# A nanobody against a four-helix bundle protein from Crocinitomix

The site on this four-helix bundle protein from Crocinitomix mixes two kinds of chemistry. Its helices present leucine, isoleucine and alanine close to lysines and acidic residues. A binder has to cover the nonpolar surface without stranding charged groups, which are costly to remove from water unless they find a partner.

Target sequence: MNLNKALLQSKIETRYHSRELIKAVFIATENFLKADQEQFGPLLRKKALGISSYLTHGTVKSNVEEQKEDFIIVMGELRELLKLITIANHLGYTSDKDKAIVRLGISTLINSLDKLVILLGGFEPKS

Starting design, a 112-residue nanobody (VHH): EVQLVESGGGLVQAGGSLRLSCVASGISIRDTDMAWYRQPPGNERDWVATILRVGAVYADSVKGRFTVSRDNAKNTLYLQMNSLEPEDTATYYCWDDNRKIWGQGTLVTVSS

Predicted structure:
């Protein structure tokens, strides 16, 4: 598989994982176990949608460095989402199941983004 | 007709192992989020494990001891239960999260 084909396939897979993460976050916030006094629901949903938007913009760019910068930003946003879902679970808003599924979605997307960054490194001039 | 049928439950001594099966008919489990739940006597139904396309997640109480898996060719979901404790005594249910369908349950009793 050549590098261009591998990059395209990795981008398609990464965008799939981002949509699955959005689904997991929306399900978790829909199933909150108590009244959302801390407004975690809107915050979590907005963060998930923002991650997907940043990711999509990065995947359609042609400039390698710009793509890598966007994916690094997305990874940081994913770590913030993990922090938020963990707090929401500790405070009793999310079930353990819903938190676990969101966390899997986050780690899966981070791993997929790491792969993208590595593949993008193959397009960089060495000298 | 869509059905989930669990089997493999029974009486086992603490520290023992048991493998539960859930055979699906009328649907394919390949691309479906599937789960195991359990209901201890006199208590609510508790989440045990979920298997998704990209991986599996577990309740803290069973992590490291239980493994969920599926065999797409046999259209069967499995729950391998190791290092069983009396607190694992419950009726175990298979759940199709996409279609919201329960199986009939299979009883697991762990004696001390």

Numbering runs sequentially along each chain and follows no antibody scheme. All structures and changes in binding described here come from computation, with no measurement behind them.

In the starting model, the binder's CDR2 covers the nonpolar surface. Leu52 rests on target Ile101, Val54 on target Leu104 and Thr108, Val57 on target Ala100 and Leu104, and Arg53 on target Tyr16. Target Lys97 forms a salt bridge with binder Asp97 in CDR3 and a hydrogen bond with framework Tyr37. Framework Trp47 lies against target Asp96 and Lys97. Each variant makes one replacement in the running best and is compared with it.

## The CDR2 turn

G55A, in CDR2, is predicted to bind more weakly. The alanine only grazes target Leu104, as the glycine does, while binder Tyr37 loses its hydrogen bond to target Lys97 and binder Val54 loses its packing on target Leu104. Glycine can adopt backbone angles that other residues find strained, so a methyl group here may reshape the turn. The starting design remains the running best.

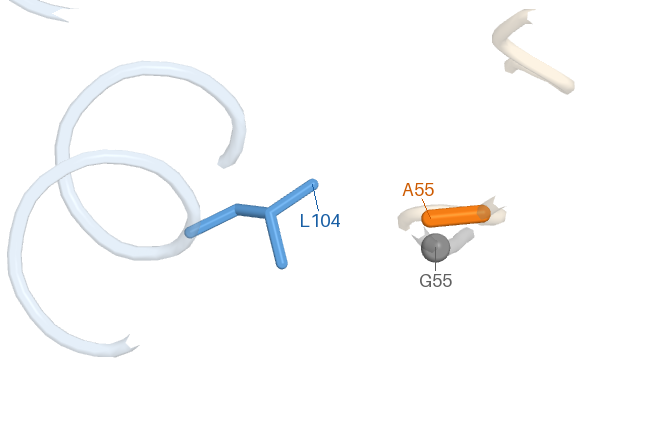
G55A beside target Leu104, with the old side chain in gray, the new one in orange and target residues in blue, as in all close-ups. Dashes in these pictures mark polar contacts in a single prediction; the text follows the consensus of the predictions, so the two can differ.

## Around target Lys97

With W95I, in CDR3, predicted affinity increases. The tryptophan makes only marginal contact with target Lys97, and the isoleucine has no steady contact with the target. Binder Lys100 also comes near target Lys97, a pairing of like charges that would ordinarily be unfavorable. The contacts do not explain the gain. W95I is carried forward.

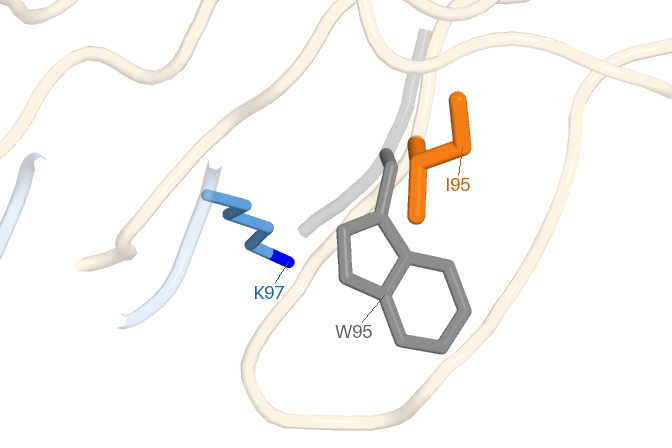
W95I with target Lys97.

A35S, in CDR1, makes the modelled interaction stronger. The alanine has no lasting target contact, whereas the serine hydroxyl forms a hydrogen bond with target Lys97. Binder Lys100 is also no longer close to that lysine. A small added oxygen partner and less charge repulsion could both contribute. The running best now carries W95I and A35S.

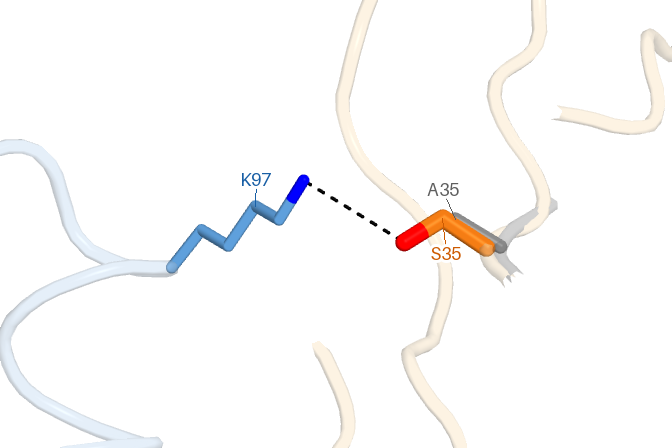
A35S with target Lys97.

Predicted binding is weaker with D97Q, in CDR3. The salt bridge from binder Asp97 to target Lys97 disappears, and the neutral glutamine hardly reaches the lysine. The hydrogen bonds from binder Ser35 and Tyr37 go too, which suggests that the carboxylate holds the lysine where both hydroxyls can meet it. Asp97 stays.

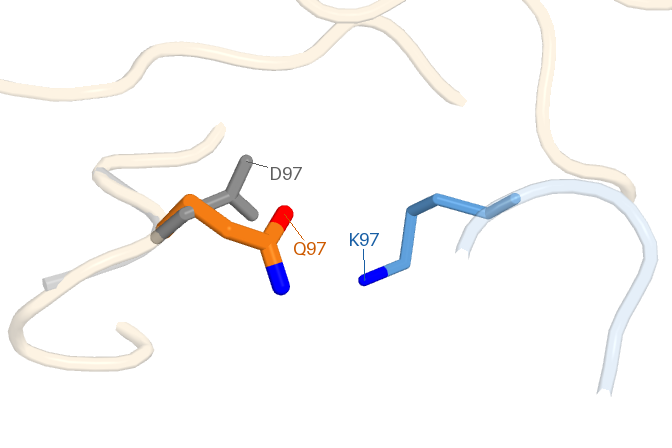
D97Q with target Lys97.

## CDR2 along the helices

R53A, in CDR2, leaves predicted affinity about the same. The arginine lies against target Tyr16, the alanine only skims it, and binder Val54 picks up a contact with target Thr108. Either the arginine contributes little or the new contact offsets its loss. The replacement is not kept.

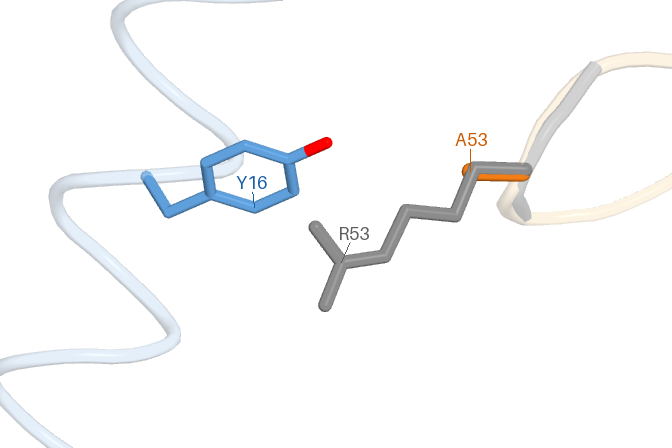
R53A with target Tyr16.

For T50H, also in CDR2, the modelled interaction gets weaker. The threonine sits at the edge of contact with target Lys97 and Ile101, and the larger histidine presses against both. However, binder Leu52 loses its packing on target Ile101. The ring seems to win its contacts at the expense of a better-suited neighbor, and Thr50 is retained.

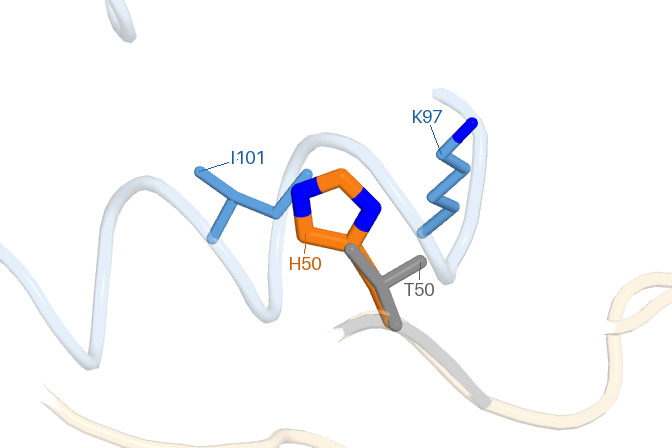
T50H with target Lys97 and Ile101.

The G55I variant is predicted to bind much more weakly. Isoleucine makes fuller contact with target Leu104 than glycine does, but binder Val54 comes off that leucine and binder Tyr37 loses its hydrogen bond to target Lys97. A bulky, β-branched side chain probably disturbs the turn more than alanine does. The running best is unchanged.

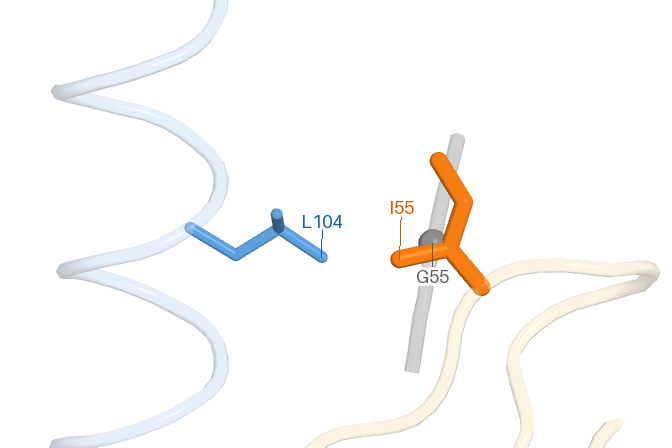
G55I with target Leu104.

G55A, now tested alongside W95I and A35S, decreases predicted affinity. In this background the alanine does settle against target Leu104, yet the hydrogen bond from binder Tyr37 to target Lys97 is again missing. Every replacement at position 55 loses that bond, so a side chain here may shift how the whole binder sits. Gly55 stays.

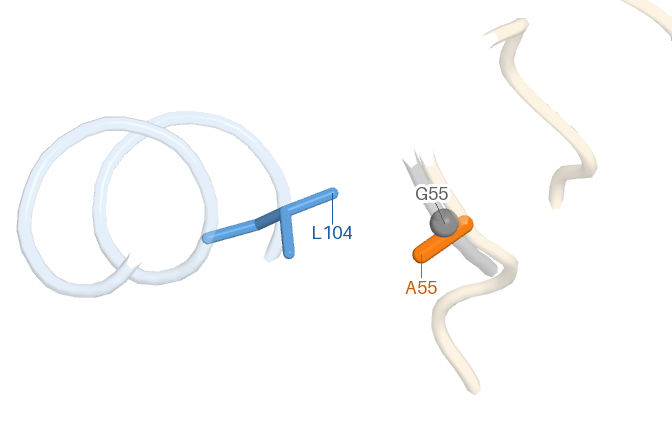
G55A, in the background of W95I and A35S, with target Leu104.

With T50Q, predicted binding is far weaker. Like the threonine, the glutamine only brushes target Lys97 and Ile101. Binder Val54 gains contact with target Thr108, but binder Ser35 loses its hydrogen bond to target Lys97 and binder Leu52 leaves target Ile101. Histidine and glutamine both cost the Leu52 contact, which suggests limited room at position 50. The variant is set aside.

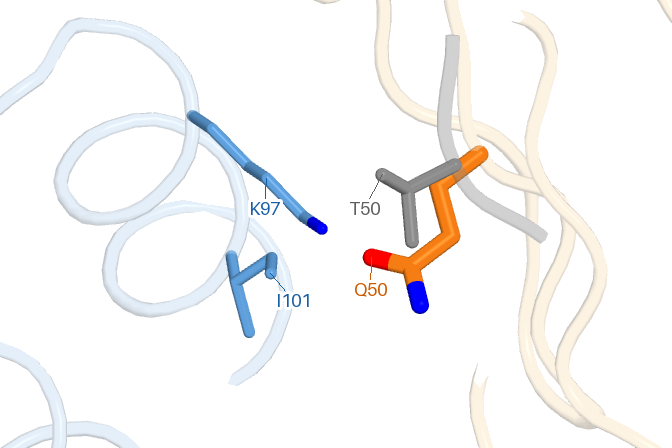
T50Q with target Lys97 and Ile101.

## CDR3 at target Lys97

D97V causes a large decrease in predicted affinity. Valine cannot replace the salt bridge and scarcely contacts target Lys97, and the hydrogen bonds from binder Ser35 and Tyr37 are lost once more. Both uncharged replacements dismantle the same network, and valine may fare worse because it offers the lysine no polar group at all. Binder Asp97 is retained.

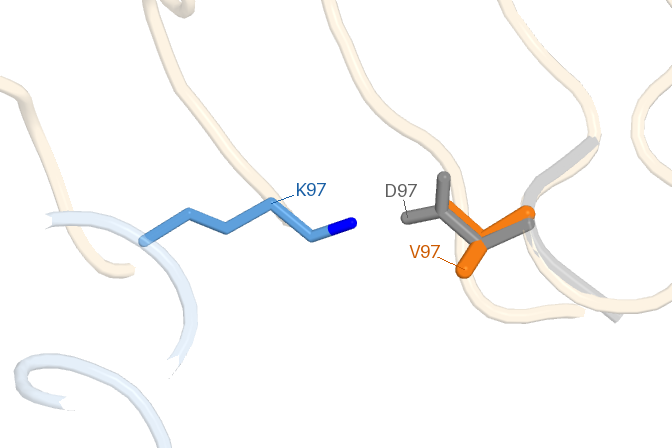
D97V with target Lys97.

## The CDR2 tip and the residues behind it

V54Y, in CDR2, is predicted to bind more tightly. In the running best the valine packs only against target Leu104, while the tyrosine spans target His17, Glu20, Leu104 and Thr108, bridging two helices. Binder Asp33 also gains a salt bridge to target Lys23, and binder Thr50 closes onto target Ile101. A broad ring with a polar tip plausibly suits this mixed surface and helps seat the neighboring residues. V54Y joins W95I and A35S in the running best.

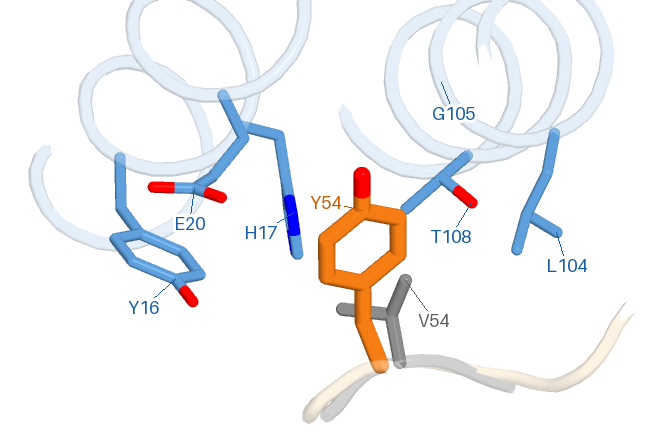
V54Y with target Tyr16, His17, Glu20, Leu104, Gly105 and Thr108.

The modelled interaction gets much weaker with S35W, in CDR1. The serine forms a hydrogen bond with target Lys97, but the tryptophan variant yields no reliable binding arrangement, so its contacts cannot be described. The indole is probably too large for the space around the lysine. Ser35 stays.

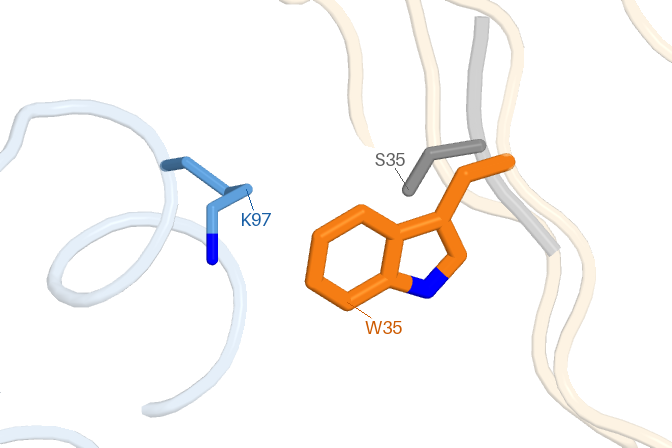
S35W with target Lys97.

Predicted affinity decreases sharply with L52A, in CDR2. The leucine covers target Ile101, whereas the alanine keeps no consistent contact with the target. The salt bridge from binder Asp33 to target Lys23 and the packing of binder Thr50 on target Ile101 are lost as well. The leucine appears both to bury nonpolar surface and to support nearby contacts, and it is retained.

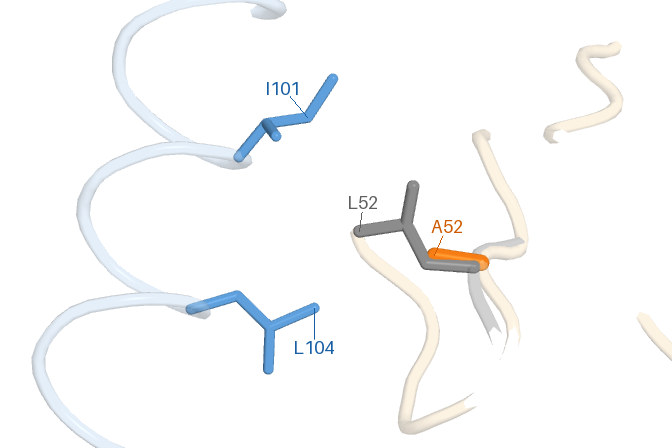
L52A with target Ile101 and Leu104.

A56V, in CDR2, makes essentially no difference to predicted binding. Both side chains are at the fringe of target Leu104, and no other contact changes. The added methyl groups seem to find little to cover, so the running best keeps Ala56.

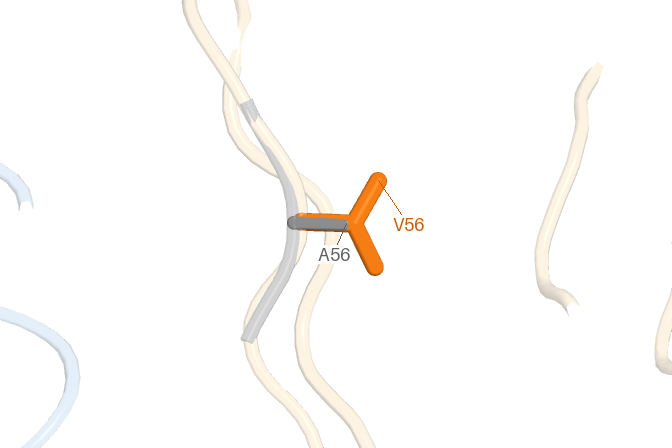
A56V, with no target residue close enough to be drawn.

With Y54R, predicted binding is weaker. The arginine forms a salt bridge with target Glu20 and still lies against target Leu104, but gives up the tyrosine's contacts with target His17 and Thr108. The Asp33 salt bridge and Thr50 packing that accompany the tyrosine also vanish. One new charge pair apparently cannot make up for the ring's coverage, and Tyr54 stays.

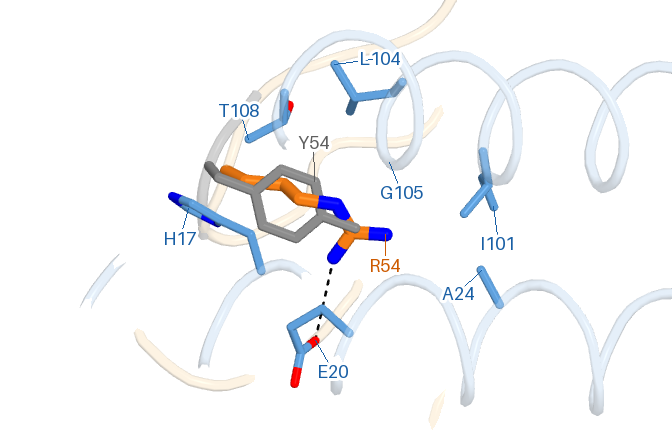
Y54R with target residues including His17, Glu20, Leu104 and Thr108.

Y54N is predicted to bind more weakly. The asparagine packs against target Leu104 and forms a hydrogen bond with target Thr108, but no longer reaches target His17 or Glu20. Binder Asp33 and Thr50 again lose their contacts. Of the four residues seen at position 54, only tyrosine supports those two, which points to size and shape mattering more than an individual polar bond. The replacement is dropped.

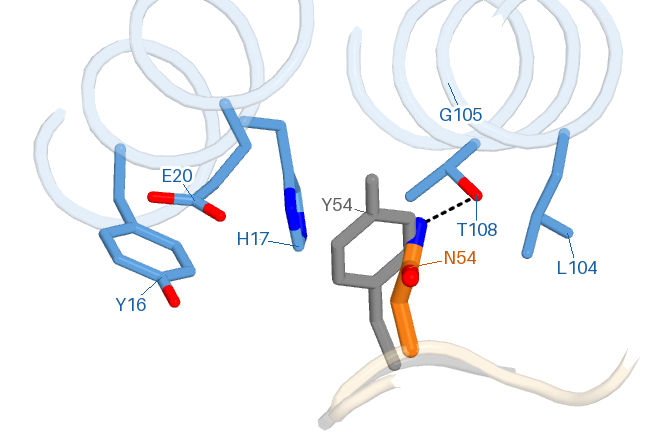
Y54N with target residues including His17, Glu20, Leu104 and Thr108.

S35Q makes the modelled interaction far weaker. The glutamine keeps a hydrogen bond to target Lys97 and adds packing against it, but binder Leu52 loses contact with target Ile101. The longer side chain may hold the two surfaces apart, consistent with the lack of room suggested by tryptophan. Ser35 is retained.

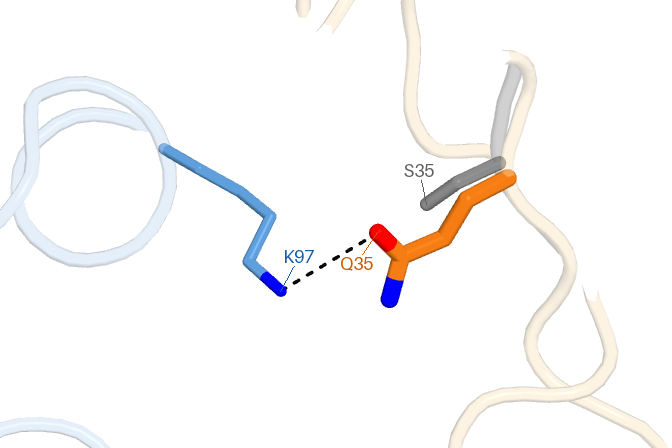
S35Q with target Lys97.

## What this target wants from a binder

The best design overall carries A35S, V54Y and W95I. It is predicted to bind much more tightly than the starting design, and its interface is modelled with confidence.

Final sequence: EVQLVESGGGLVQAGGSLRLSCVASGISIRDTDMSWYRQPPGNERDWVATILRYGAVYADSVKGRFTVSRDNAKNTLYLQMNSLEPEDTATYYCIDDNRKIWGQGTLVTVSS

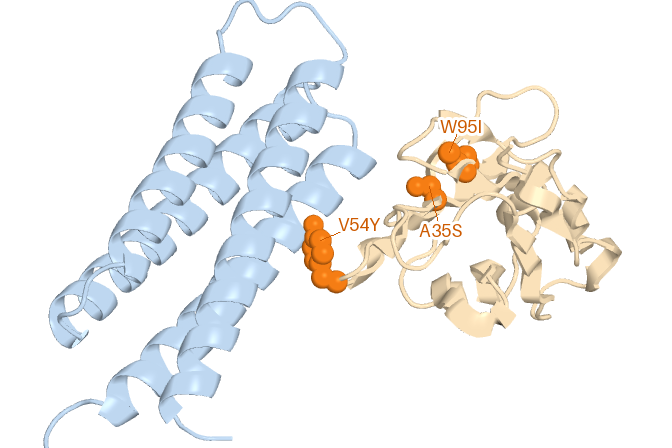
The whole final complex, with the target in pale blue, the binder in pale orange and the side chains that differ from the start as orange spheres.

The predictions favor surrounding target Lys97 with oxygen partners: a carboxylate at binder position 97, a small hydroxyl at 35 and the hydroxyl of Tyr37. They also prefer isoleucine to tryptophan at binder position 95, for reasons the contacts leave open.

On the nonpolar surface, they favor binder Leu52 over target Ile101, with a compact Thr50 beside it. At binder position 54 they favor tyrosine, which spans target His17, Glu20, Leu104 and Thr108 and comes with a salt bridge from binder Asp33 to target Lys23. Binder Trp47 covers target Asp96, Lys97 and Ala100, and binder Val57 covers target Ala100 and Leu104, though neither position is varied here. Binder positions 53 and 56 each tolerate the one replacement tried.

The predictions argue against removing the charge at binder position 97, shrinking Leu52, enlarging Ser35 or Thr50, and adding a side chain at Gly55. In these models, a new contact tends to be a poor trade when it displaces the hydrogen bonds to target Lys97 or the leucine on target Ile101.